# Minibinder variants against a TipAS domain

The target is a TipAS antibiotic-recognition domain-containing protein from Bacillota.

Target sequence: MNDTAMEAQSFNEDMVHFLQEGLSVNTPQVLDRVKEHLSFLESKGHPSTPQDFLNQTEFFITDDYHRNMLEQQQVGYSYYLNKVASNYLSNQ

Starting minibinder: DKKKKKKELYVKLAQLIEEIIKKSPNKEEKQILFGYLWILYSIINSKDGKEKIEEIAEKILEILKKINGDGSSEIIKEVKEILKEIIELQN

Predicted starting complex, target first:
């Protein structure tokens, strides 16, 4: 159970790093990491579709607490993550 | 609307957990709790059984009790009640 939580935090950290490196939301490395995250969740019995992931990132923007938690990690991160989710869904 | 109510409860849960984790110097505990909140949002929006939410709720409470040093504190009780309400809405 903790390994699932650890992977989710690792995913969050990787996405922050991609933004800090200036990688665009269309970069294959970024989109591949999303695929790895969603595949991991499915393998642990918590399937999340590309649409589910997009909906989650939209919630993170609209909820003041979660938006602030992401923005404290890196300015612009909540919107970057939402855009990554949108582009990932579009490529499916 | 069950979906709207679950989201409201989830927001309250996240706010209470943040209040508790402000006290902790342990970065790992904060990271694990963030990860559990991340996963929990995914599950409450699915039609999966409440057993998965119960498993995550147990892990969240376990970590919060370690941070607080006392599992019977009032803020831990509020977290338990919110998790119970989320679980009840899942069915």
């Amino acid at each position: 159970m903790n390994d699932t939580a650890m992977e989710a935090q690792s995913f969050n950290e990787d996405m922050v790093h991609f933004l800090q490196e200036g990688l665009s939301v269309n970069t294959p490395q970024v989109l591949d990491r999303v695929k790895e995250h969603l595949s991991f969740l499915e393998s642990k019995g918590h399937p999340s579709t590309p649409q589910d992931f997009l909906n989650q990132t939209e919630f993170f923007i609209t909820d003041d607490y979660h938006r602030n938690m992401l923005e404290q990690q890196q300015v612009g991160y909540s919107y970057y993550l939402n855009k990554v989710a949108s582009n990932y869904l579009s490529n499916q | 609307d069950k979906k709207k109510k679950k989201k409201e409860l989830y927001v309250k849960l996240a706010q209470l957990i943040e209040e508790i984790i402000k006290k902790s110097p342990n970065k790992e505990e904060k990271q694990i709790l963030f990860g559990y909140l991340w996963i929990l949002y995914s599950i409450i929006n699915s039609k999966d059984g409440k057993e998965k939410i119960e498993e995550i709720a147990e892990k969240i409470l376990e970590i919060l009790k370690k941070i607080n040093g006392d599992g019977s504190s009032e803020i831990i009780k509020e977290v338990k009640e919110i998790l119970k309400e989320i679980i009840e809405l899942q069915n």

Every structure and binding outcome here is a computed prediction, with no measurement behind it.

## The second helix and its neighbours

The first variant makes F34S, Y36F and I43V in the binder's second helix. Phe34 packs against the target's Gln9, Asn12, Met69 and Leu70, and Ile43 against its His46. Tyr36 touches target Asn2 and Ala5 and hydrogen-bonds to Asn2 and the Met1 backbone. The variant is predicted to bind far worse than the starting design, and it has no reliable pose. Losing a large ring and a hydrogen-bonding hydroxyl could both hurt, but the effects cannot be separated.

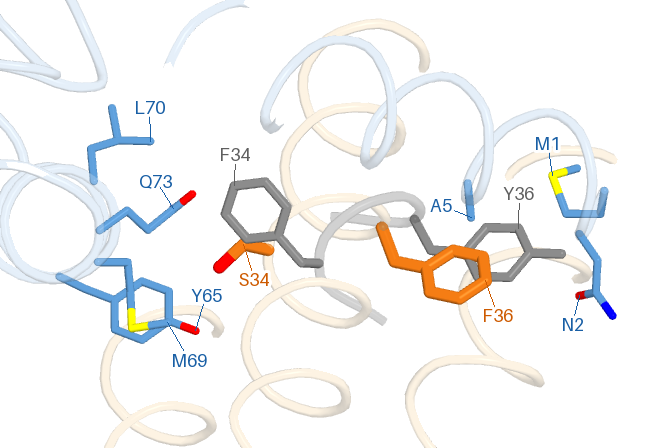
Y36F and F34S near target Met1, Asn2, Ala5, Met69 and Leu70, with old side chains gray, new ones orange and target residues blue. Dashes in these pictures mark polar contacts in a single prediction; the description keeps to bonds found in a majority of the models.

I39N puts a polar amide in place of binder Ile39, which rests on target Thr4, Ala5 and His46. Predicted binding is worse. The model cannot place this variant with confidence, but in these surroundings the amide may not make up for the lost hydrophobic packing.

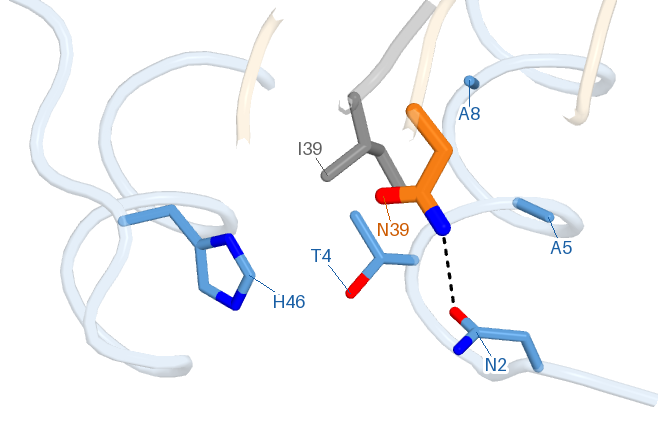
I39N with target Asn2, Thr4, Ala5, Ala8 and His46.

Y41F removes the hydroxyl from binder Tyr41, whose side chain lies against target Gln56 and Phe59. This variant is predicted to bind worse than the start, and its pose is uncertain. The hydroxyl has no listed hydrogen bond to the target, so the contacts do not explain the loss.

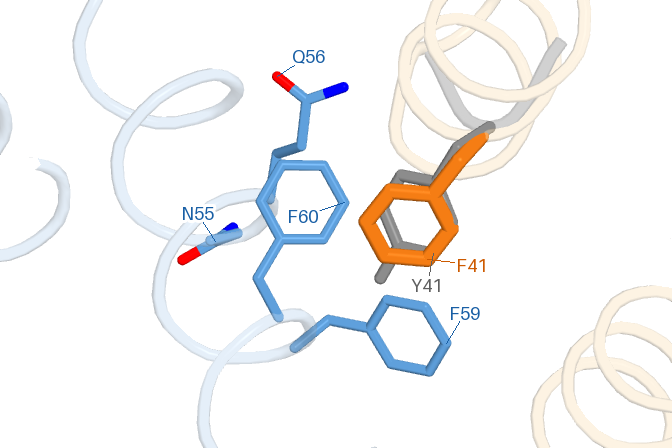
Y41F with target Asn55, Gln56, Phe59 and Phe60.

I39L keeps the binder side chain on target Thr4, Ala5 and His46 hydrophobic but moves its branch point. The prediction is for far worse binding, with no dependable pose. Since leucine and isoleucine are isomers, the site appears sensitive to shape, and hydrophobicity alone is not enough.

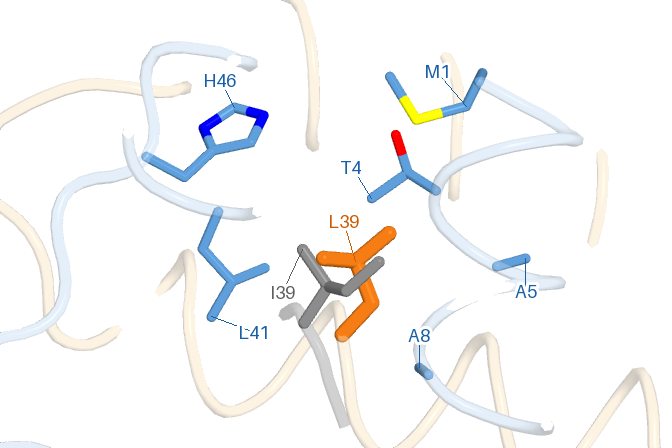
I39L with target Thr4, Ala5, Ala8, Leu41 and His46.

The next variant combines I39Q, Y41W and I43T. Binder Ile39 and Ile43 both touch target His46, with Ile39 also on Thr4 and Ala5, while Tyr41 meets target Gln56 and Phe59. It is predicted to bind worse and settles into no trustworthy pose. The added polarity or the bulkier ring could be responsible.

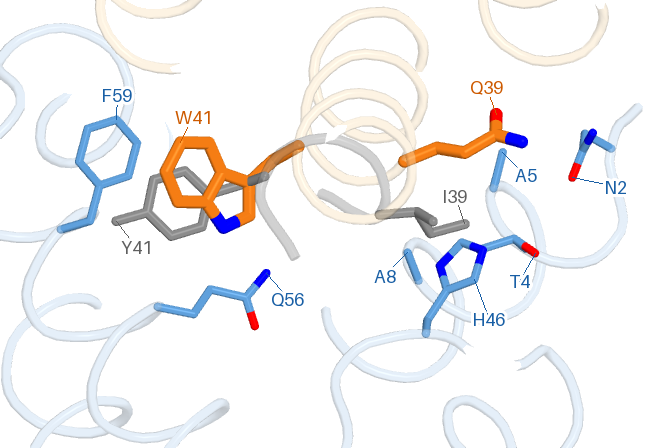
I39Q and Y41W with target Thr4, Ala5, His46, Gln56 and Phe59.

Y10F and A14G change the binder's first helix, and I56V its third. Tyr10 packs on target Phe59 and His66 and hydrogen-bonds to the latter, Ala14 touches target Tyr65, and Ile56 makes no lasting contact. Binding is predicted to be far worse, and the pose is unresolved, so the starting design remains the current lead. Phenylalanine cannot make the hydroxyl's hydrogen bond and glycine tends to destabilize helices, though neither effect is tested alone.

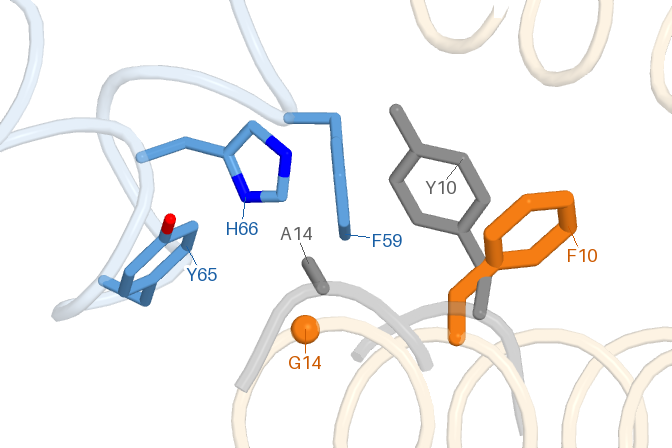
Y10F and A14G, laid onto the starting design's pose, with target Phe59, Tyr65 and His66.

G35N, I39N and K59F come next. Binder Gly35 only grazes target Ala5 and Ala8, Ile39 sits on Thr4, Ala5 and His46, and binder Lys59, in the third helix, brushes Met1 and Asn2. This variant is predicted to bind far better and becomes the current lead, carrying all three substitutions forward.

Asn35 packs on and hydrogen-bonds to target Gln9. Asn39 hydrogen-bonds to target Asn2 while still touching Thr4 and Ala5, and the binder's new Phe59 has no stable target contact. Elsewhere, binder Phe34 gains target Tyr65 and His66 but leaves Asn12, and Leu37 reaches Tyr65. Binder Gln31 comes off Gln9, and Tyr36 loses its hydrogen bond to Asn2. The two amides may seat the helix differently against the target's polar groups. Because I39N alone is unfavorable, any benefit from it seems to depend on at least one of the accompanying changes.

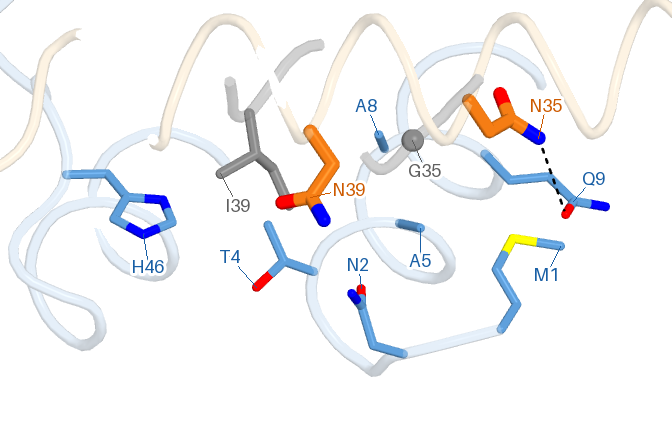
I39N and G35N with target Asn2, Thr4, Ala5, Ala8, Gln9 and His46.

W38Q replaces binder Trp38, which in the current lead nestles among target Ala8, Phe11, Asn12 and Phe60. Far worse binding is predicted, and no convincing pose emerges. Glutamine is probably too small and polar to stand in for an indole in this partly aromatic pocket.

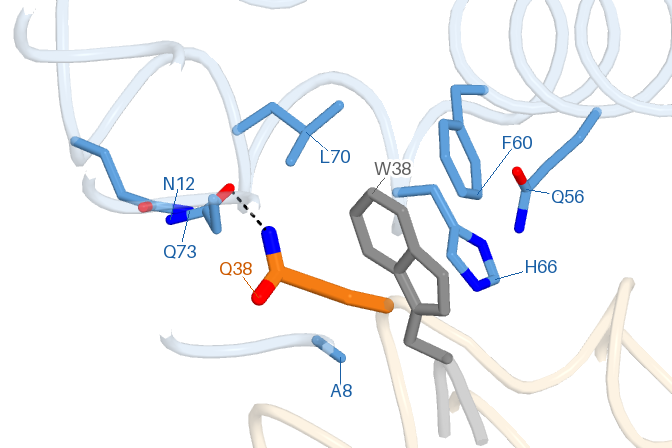
W38Q with target Ala8, Asn12, Gln56, Phe60 and Leu70.

Q31L alters a binder residue near the start of the second helix that makes only glancing contact with target Met69 and Gln73. The variant is predicted to bind far better, and it takes over as the current lead. Leu31 packs against Gln73, plausibly because a nonpolar side chain sits more comfortably along that residue's methylene groups. Binder Asn35 loses its hydrogen bond to target Gln9, so that bond appears dispensable.

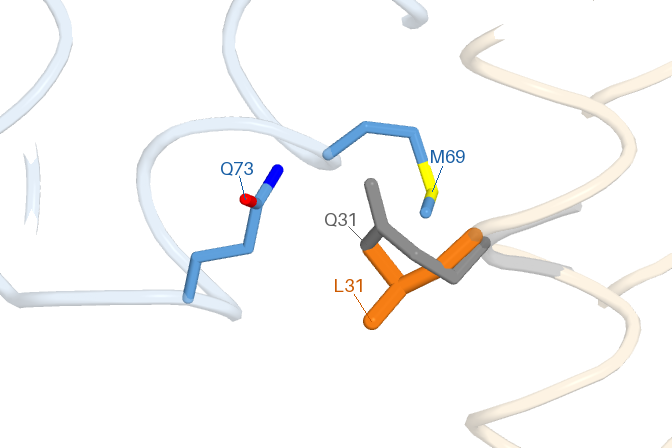
Q31L with target Met69 and Gln73.

## Contacts with the target's His46 and N-terminus

D48N neutralizes binder Asp48, a loop residue after the second helix that hydrogen-bonds to target His46. This variant is predicted to bind far worse than the current lead. Asn48 keeps no consistent contact with the target. The two side chains are similar in size, which suggests that the carboxylate matters, perhaps as a stronger acceptor for the histidine.

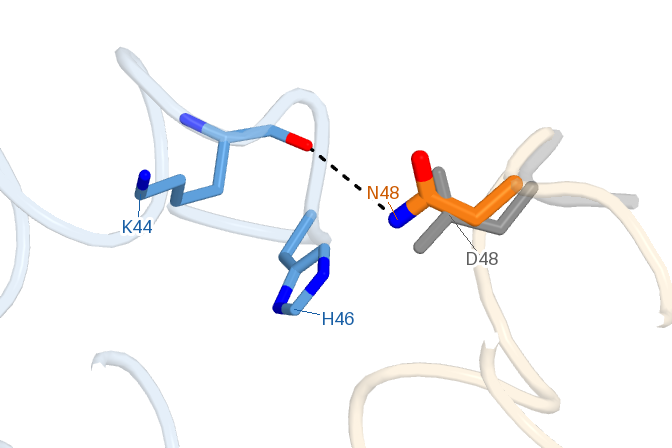
D48N with target Lys44 and His46.

Y36F is now made alone, at a point where binder Tyr36 packs on target Met1 and Ala5. Predicted binding falls sharply. Phe36 touches the same residues, and the current lead has no steady hydrogen bond from Tyr36 to the target, so the contacts leave this result unexplained.

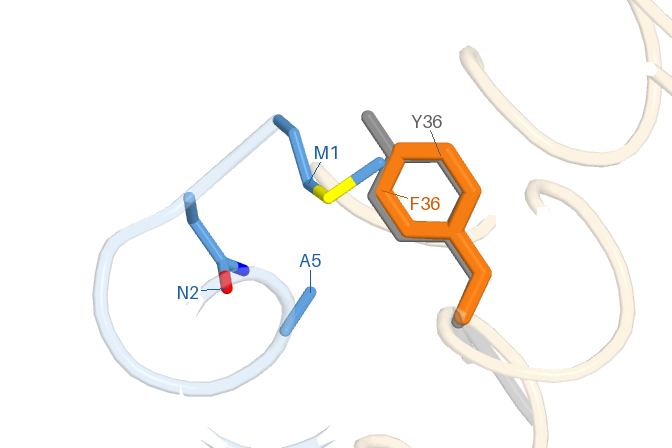
Y36F with target Met1, Asn2 and Ala5.

I32E introduces a charge at binder Ile32, which lies against target Met1. The variant is predicted to bind worse. Glu32 still reaches Met1, but a carboxylate is likely a poorer partner for methionine's nonpolar side chain.

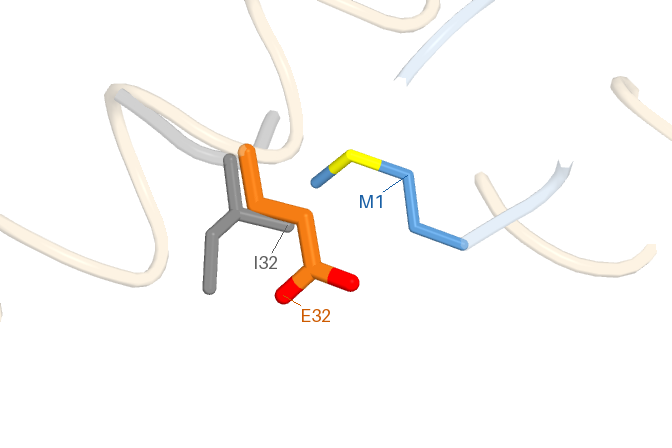
I32E with target Met1.

## The first helix and the wider interface

K7F swaps binder Lys7, which leans on target Phe59, for an aromatic residue. The predicted result is worse binding. Phe7 also packs on Phe59, while contacts shift elsewhere. Binder Trp38 gains target Leu81, Asn39 hydrogen-bonds to Thr4, and Ile43 meets His46. Meanwhile binder Ala14, Ser42 and Asn45 lose target Tyr65, His46 and Pro47, respectively. The rigid ring may nudge the binder into a less favorable seat.

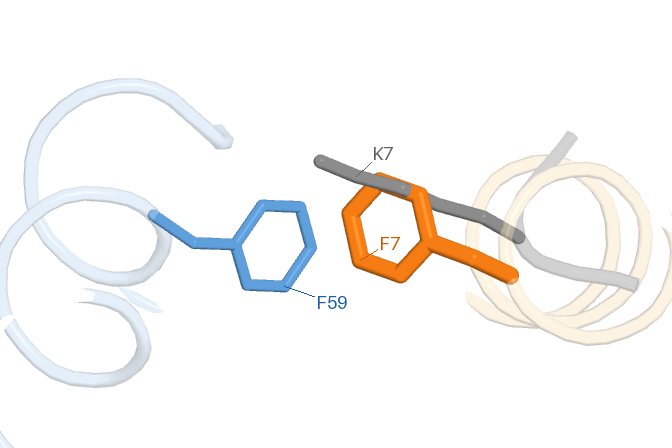
K7F with target Phe59.

V11L, K30S and I32E are made together. Binder Val11 contacts target Phe59, Lys30 skims Tyr65 and Met69, and Ile32 contacts Met1. The combination is predicted to bind far worse. Leu11 and Glu32 keep the old partners, Ser30 just brushes Met69, and binder Ile43 gains His46. However, binder Ile17 leaves target Tyr65, and Glu18 leaves Asp64, a neighbour of like charge. The drop exceeds that of I32E alone, so V11L, K30S or both probably add to it, perhaps by loosening the first helix's contact.

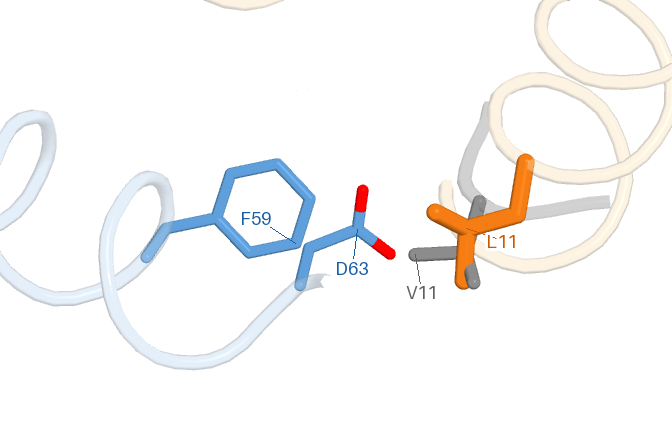
V11L with target Phe59 and Asp63.

Another variant joins K30S, W38Q and K52A. Binder Lys30 lies at the fringe of target Tyr65 and Met69, Trp38 fills the pocket at Ala8, Phe11, Asn12 and Phe60, and Lys52 has no persistent contact. Here the prediction is far worse binding. Gln38 hydrogen-bonds to target Asn12 and touches Phe60 but loses Ala8 and Phe11, while Ser30 stays marginal. Binder Ala52 and Ile43 gain target His46, and binder Phe59 gains Asn2, but Ile17 and Glu18 again leave Tyr65 and Asp64. Given the earlier result for W38Q alone, the missing indole is a likely contributor.

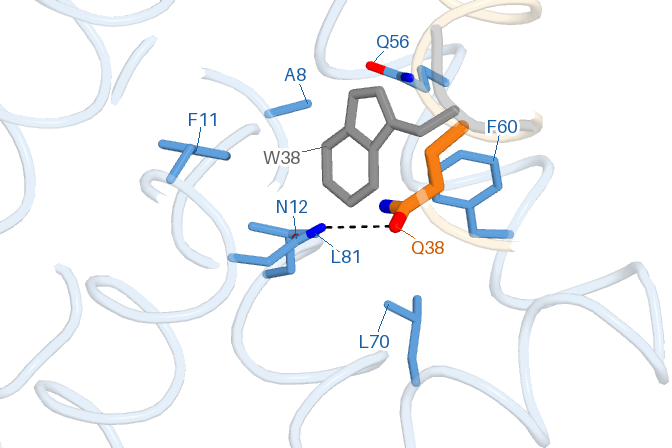
W38Q with target Ala8, Phe11, Asn12 and Phe60.

K6A, K7F and I43A span the binder's first two helices. Lys6 has no regular target partner, Lys7 rests on target Phe59, and Ile43 scarcely reaches His46. This variant is predicted to bind far worse. Neither Ala6 nor Phe7 holds a target contact, though Ala43 packs on His46. Binder Leu31 gains target Met69, Asn35 gains Ala8, and Tyr36 hydrogen-bonds to the Asn2 backbone. Binder Asn39 loses its hydrogen bond to Asn2, and Glu18 leaves Asp64. Lost contacts at positions 7 and 39 may outweigh the gains, but no single substitution can be blamed.

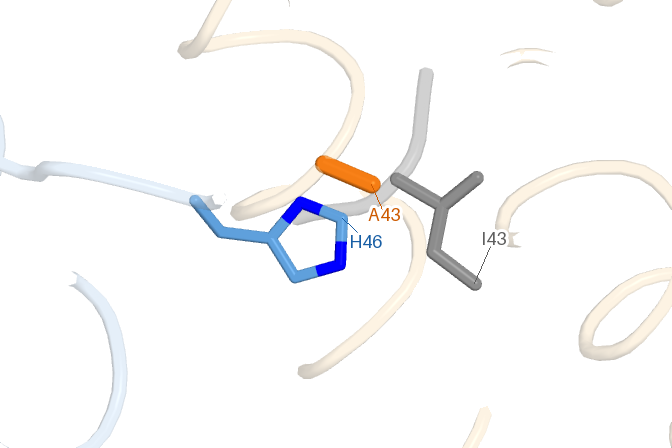
I43A with target His46.

## What the target wants from a binder

The best design overall carries Q31L, G35N, I39N and K59F, and is predicted to bind far better than the start, with a confidently modelled interface.

Final sequence: DKKKKKKELYVKLAQLIEEIIKKSPNKEEKLILFNYLWNLYSIINSKDGKEKIEEIAEFILEILKKINGDGSSEIIKEVKEILKEIIELQN

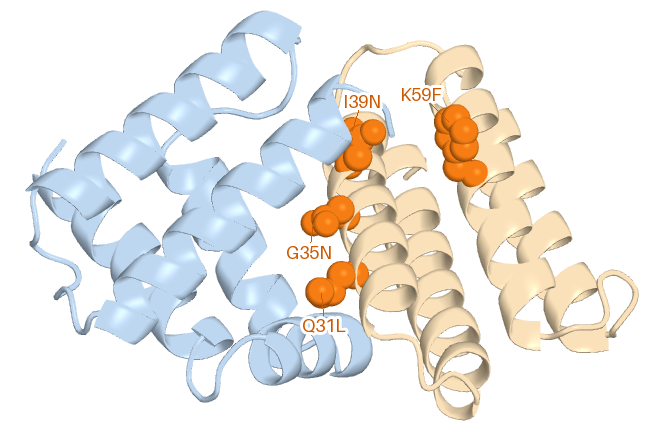
The whole final complex, with the target pale blue, the binder pale orange and side chains that differ from the start shown as orange spheres.

The predictions favor a binder whose second helix puts a large aromatic, Trp38, among target Ala8, Phe11, Asn12 and Phe60. Nonpolar Leu31 suits target Gln73, and Ile32 suits Met1. Tyrosine is preferred to phenylalanine at binder positions 36 and 41, for reasons the contacts do not reveal. Asn35 and Asn39, facing target Gln9 and Asn2, are favored as a set with K59F. In the following loop, Asp48 supplies a carboxylate for target His46.

Binder Phe34 covers target Tyr65, His66, Met69 and Leu70. In the first helix, Lys7, Tyr10 and Val11 meet target Phe59, Tyr10 hydrogen-bonds to His66, and Ala14, Ile17, Glu18 and Ile21 line Tyr65. Of these binder residues only Lys7 is tested alone, so the case for the others rests mainly on their modelled contacts.

The predictions argue against glutamine at binder position 38, glutamate at 32, phenylalanine at 7, and either leucine or an unaccompanied asparagine at 39. They also warn against assuming that a conservative substitution is harmless, since removing just a hydroxyl or a charge can sharply weaken predicted binding.